# Antibody Fv variants against bacterial prephenate dehydrogenase

The starting design was an antibody Fv that sat across a patch of loops and helices on a bacterial prephenate dehydrogenase.

Target sequence: MPHSHLIEQLKENLQLAYRQAIDADAKLDELKKAGHGKFTTIFTQDEGFTSRSNRFGPYVQELADEMTKLPRQGDGLAPALESFVRKLGVLLQTLQAFKSQAK

Starting design: VH: EVQLVQSGAEVKKPGESLKISCKGSGYTTFRVYVGWVRQMPGKGLEWMGIIHLAFGTTRYSPSFQGQVTISADKSITTAYLQWSSLKASDTAMYYCARYKKLLVAYFDHWGQGTLVTVSS VL: DIVMTQTPLSSPVTLGQPASISCRSSQSLLNEFGNNLLYWLQQRPGQPPRLLIYEADSRFSGVPDRFSGSGAGTDFTLKISRVEAEDVGVYYCMQTVQDPWTFGGGTKVEIK

Numbering is sequential along each chain and follows no antibody scheme. Binder residues carry a VH or VL prefix, and all others belong to the target.

VH covered the helical part of the site. VH R31, VH Y33 and VH H52 gathered around the acidic pair D46 and E47, with VH F30 and VH F55 against the helix carrying R86, V90 and Q93. CDR-H3 reached T40 and T41, while VL lay over the loops at K38 to T41 and R52 to N54. Every gain, loss and tie reported here was a computational estimate, and the structures were likewise computed rather than measured.

Candidate 1. VL F33V, in CDR-L1, was predicted to be neutral and was not kept. Valine lay against T40, T41, S53 and N54, just as phenylalanine had, and a few VL contacts shifted elsewhere. This loop surface apparently did not require an aromatic ring.

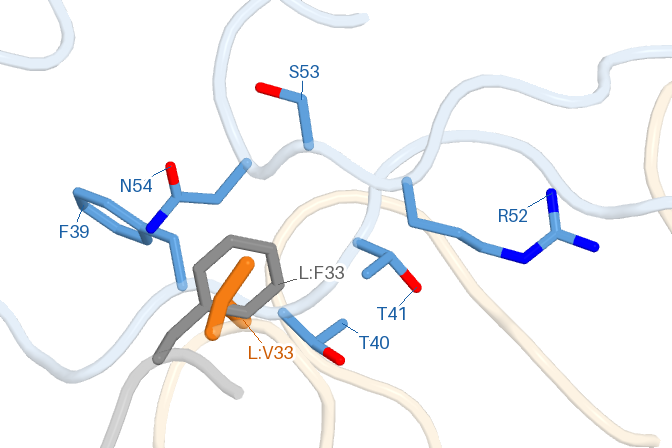
VL F33V beside target T40, T41, S53 and N54, with the old side chain in gray, the new one in orange and target residues in blue. These views use one predicted model apiece and draw its polar contacts as dashes; the text goes by what most predictions agree on, which may be fewer bonds.

Candidate 2. VH T57D, in CDR-H2, ranked worse than the starting design. Threonine had only grazed D46, and the variant could not be placed reliably on the target. Repulsion between the new carboxylate and D46 was a plausible cause.

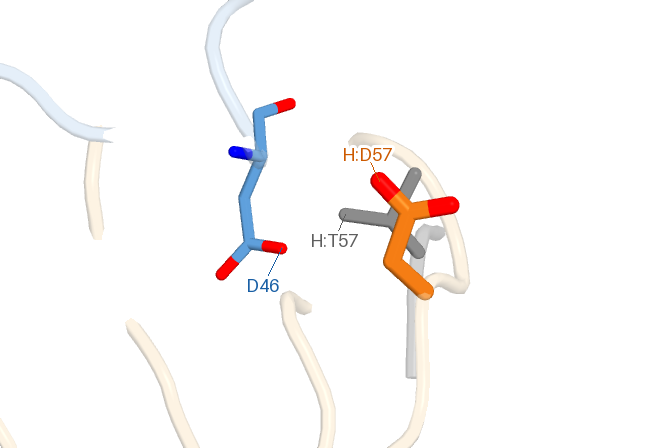
VH T57D with target D46.

Candidate 3. With VH A54Q, also in CDR-H2, the modelled interaction got stronger, and this became the best design so far. Alanine had made no lasting contact, whereas the longer glutamine just reached V90. It may have covered a little more of the helix, although so light a touch explained little.

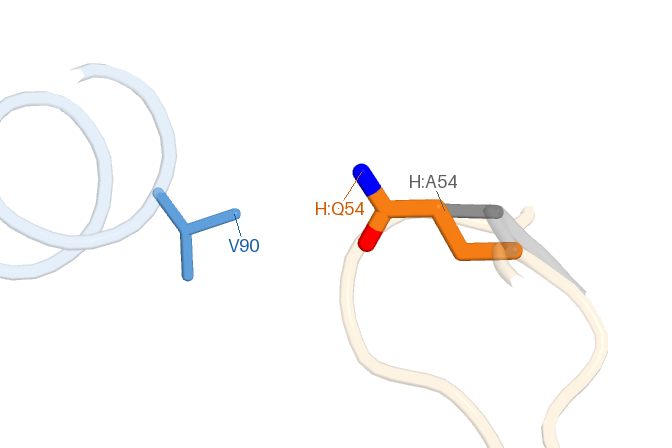
VH A54Q with target V90.

Candidate 4. VL F33H ranked level with the best design so far and was not adopted. Histidine stayed against S53 and N54, gave up the packing with T40 and met T41 through a hydrogen bond. Elsewhere, VH F30 gained helix contacts, VH Y33 lost its bond to T44, and VH K101 traded a bond to the T41 backbone for one to T44. These shifts may have cancelled out.

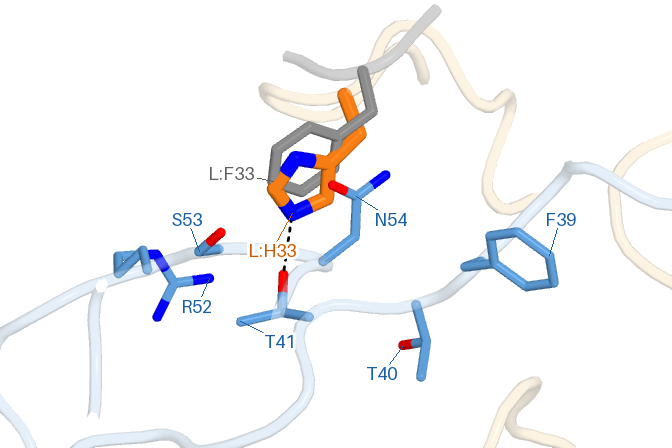
VL F33H among target T40, T41, S53 and N54.

Candidate 5. VL F33W was predicted to be deleterious. Tryptophan kept the contacts with T40, S53 and N54, reached R52 and hydrogen-bonded to T41. However, VH K101 lost a hydrogen bond to T41 and its packing against T44, so the larger ring may have made its contacts at the expense of CDR-H3.

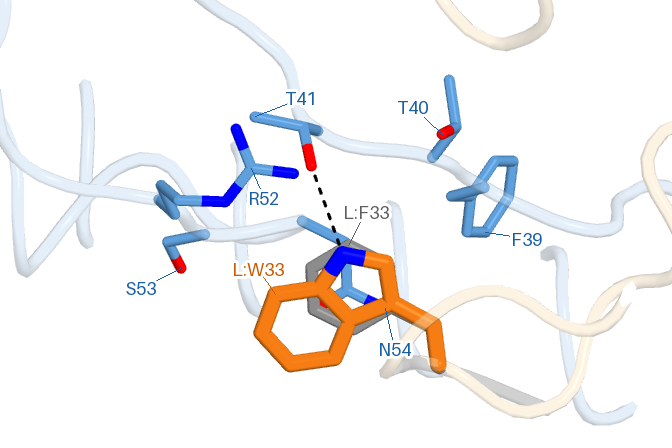
VL F33W with target T40, T41 and R52 to N54.

Candidate 6. VH L103E, in CDR-H3, ranked better and was carried forward with VH A54Q. Leucine had rested against F39 and F98, while glutamate held no persistent contact with the target. Elsewhere, VL S58 gained a hydrogen bond to K38. The Fv may have settled a little differently, but the contacts did not clearly explain why giving up hydrophobic packing helped.

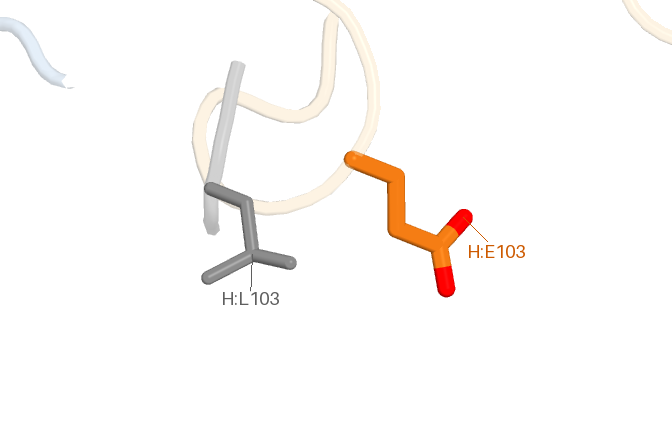
VH L103E, with the old binder laid onto the new pose and no target residue near enough to draw.

Candidate 7. For VL F33Q, predicted affinity was lower than for the best design so far. Glutamine touched T40 and N54 and hydrogen-bonded to the latter, but lost the ring's contacts with T41 and S53. The new bond seemingly did not make up for covering less of the loops.

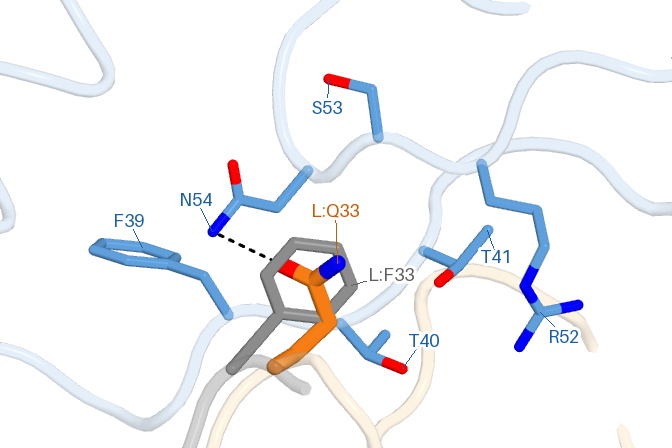
VL F33Q alongside target T40, T41, S53 and N54.

Candidate 8. VH R31V, in CDR-H1, ranked far worse. Arginine had formed a salt bridge with E47, hydrogen-bonded to the I42 backbone and lain against F43 and V90. With valine, which has neither the reach nor the charge for that role, no dependable binding arrangement emerged.

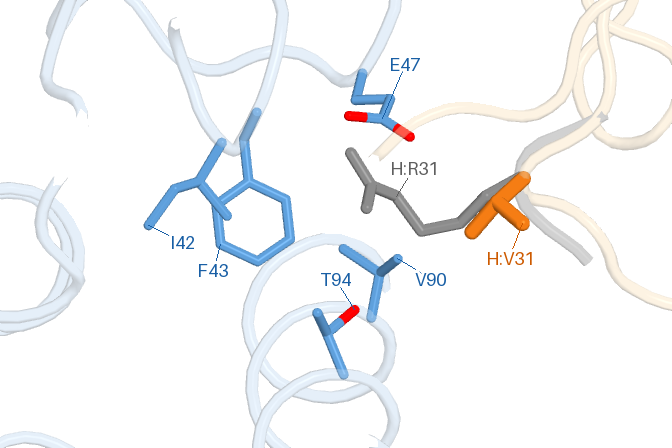
VH R31V laid onto the earlier design's pose, with target I42, F43, E47 and V90.

Candidate 9. After VH F55R, in CDR-H2, the modelled interaction got much weaker. The phenyl ring had fitted against E47, R86 and V90, and the variant's position on the target was uncertain. Arginine probably replaced that packing poorly and brought a positive charge close to R86.

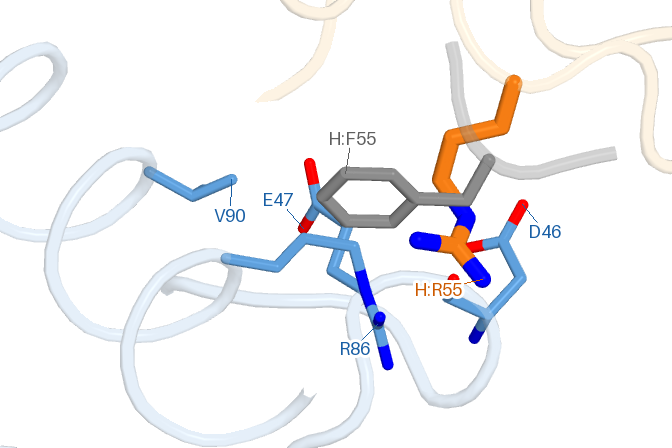
VH F55R with target E47, R86 and V90.

Candidate 10. VH K101Y, in CDR-H3, was predicted to be strongly deleterious. Lysine had hydrogen-bonded to both the side chain and backbone of T41 and leaned on T44. The variant gave no trustworthy model of the complex, perhaps because a rigid ring could not follow the path of the slender lysine.

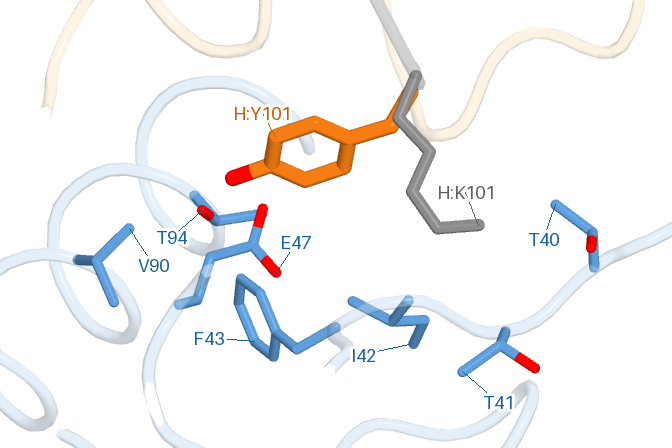
VH K101Y with target T40 to F43 and E47.

Candidate 11. With VH H52N, in CDR-H2, predicted affinity was much lower. Histidine had pressed against D46 and E47 and hydrogen-bonded to E47, whereas asparagine offered only a hydrogen bond to D46. VH T57 also lost its bond to the D46 backbone, and VH R59 its packing there. The imidazole ring may therefore have helped seat the whole loop on the acidic pair.

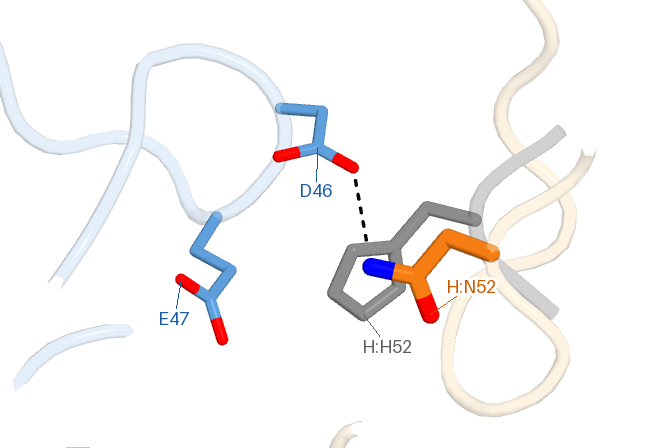
VH H52N beside target D46 and E47.

Candidate 12. VH F55W ranked far worse than the best design so far. Where phenylalanine had nestled against E47, R86 and V90, the tryptophan variant found no convincing fit. Aromatic character alone was evidently not enough, and the indole may have been too large for the space.

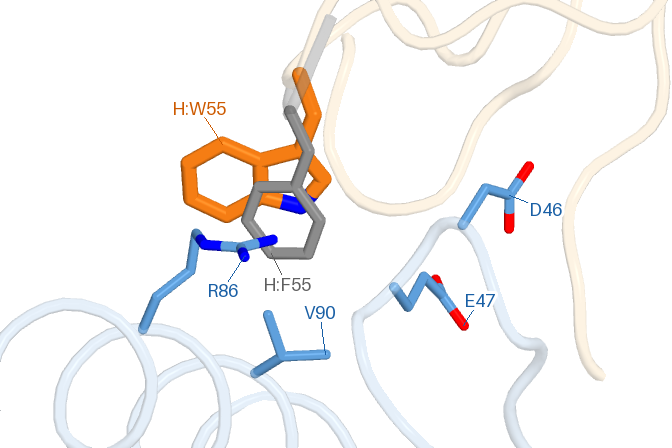
VH F55W with target E47, R86 and V90.

Candidate 13. VH R31S made the modelled interaction much weaker. Serine was presumably too short to replace arginine's contacts with I42, F43, E47 and V90, and the complex was poorly defined. Together with the valine result, this suggested a need for length and positive charge.

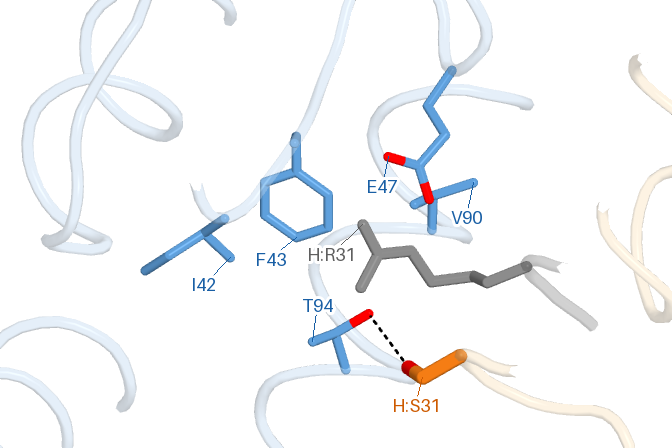
VH R31S with target I42, F43, E47 and V90.

Candidate 14. VH R59N, in CDR-H2, was predicted to be deleterious. In the best design so far, arginine lay against D46 and formed a salt bridge with it. The shorter, uncharged asparagine made no sustained contact, and the missing charge pair was the likeliest cost.

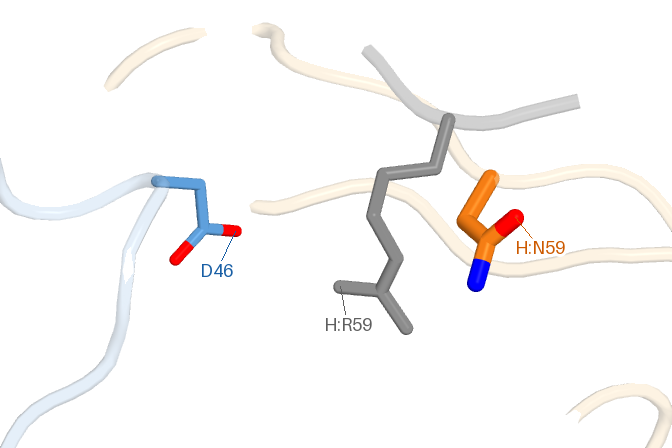
VH R59N with target D46.

Candidate 15. VL F33L ranked worse. Leucine retained T40, T41 and N54 but lost S53, and the bond from VL S58 to K38 disappeared. Glutamine had also lost S53, while both neutral changes had kept it. Shape seemed to matter more than hydrophobicity, although tryptophan showed that touching S53 was not sufficient.

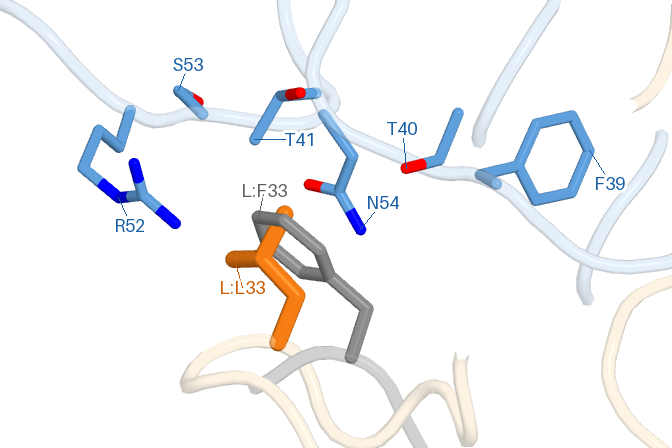
VL F33L among target T40, T41, S53 and N54.

Candidate 16. For VH T57Y, predicted affinity was far lower. By this stage threonine sat against D46 and hydrogen-bonded to its backbone. Tyrosine still touched D46 but exchanged that bond for one to R86, and VH R59 lost its packing with D46. As with aspartate, the result suggested that a small, uncharged side chain suited this spot.

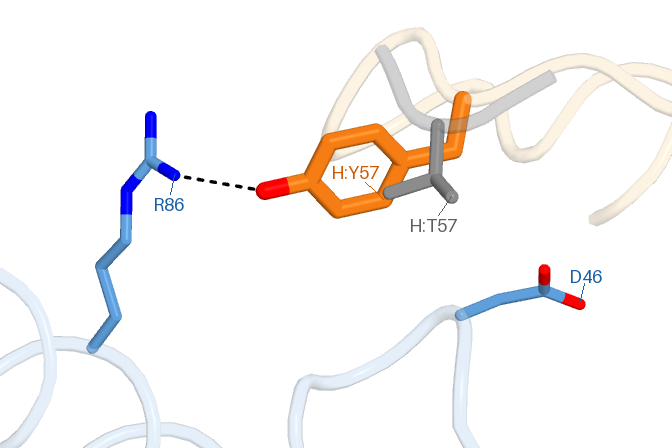
VH T57Y with target D46 and R86.

Candidate 17. VL N31D, in CDR-L1, was predicted to be beneficial and was kept. Asparagine and aspartate both merely brushed T40, so the contacts did not account for the gain. Longer-range attraction to K38 or R52 was one possibility.

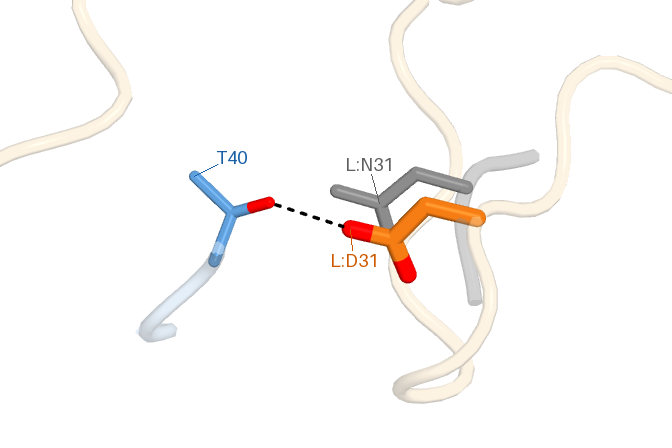
VL N31D with target T40.

The best design overall combined VH A54Q, VH L103E and VL N31D. It ranked far better than the starting design, and its interface was predicted with moderate confidence.

Final design: VH: EVQLVQSGAEVKKPGESLKISCKGSGYTTFRVYVGWVRQMPGKGLEWMGIIHLQFGTTRYSPSFQGQVTISADKSITTAYLQWSSLKASDTAMYYCARYKKLEVAYFDHWGQGTLVTVSS VL: DIVMTQTPLSSPVTLGQPASISCRSSQSLLDEFGNNLLYWLQQRPGQPPRLLIYEADSRFSGVPDRFSGSGAGTDFTLKISRVEAEDVGVYYCMQTVQDPWTFGGGTKVEIK

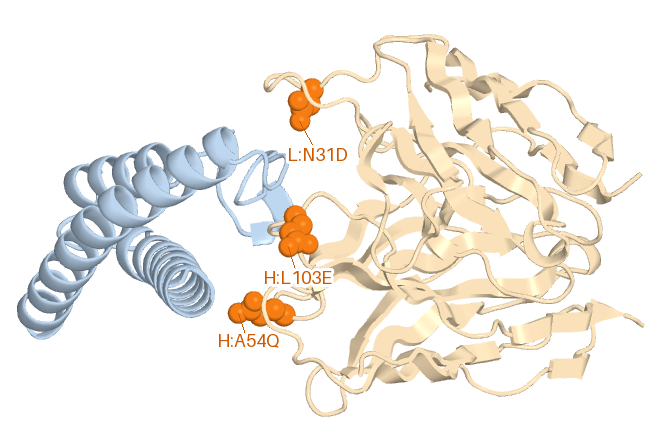
The whole final complex, with the target in pale blue, the binder in pale orange and the side chains that differ from the start as orange spheres.

The predictions favored a binder that met D46 and E47 with positive charges and hydrogen bonds: arginine at VH 31 and VH 59, histidine at VH 52 and a compact threonine at VH 57. They also favored phenylalanine at VH 55 against R86 and V90, and a flexible lysine at VH 101 reaching T41. VL 33 accepted phenylalanine, valine or histidine about equally. VH Y33 at D46 and the salt bridges from VL E32 to R52 and VL D57 to K38 remained in the final model, but no candidate changed those residues.

The predicted gains came from positions with little or no direct contact in the final design: glutamine at VH 54 and acidic side chains at VH 103 and VL 31. The changes to avoid were shortening the side chains that held the acidic pair, placing an acid or a large ring at VH 57, adding charge or bulk at VH 55, putting tyrosine at VH 101, and using tryptophan, glutamine or leucine at VL 33.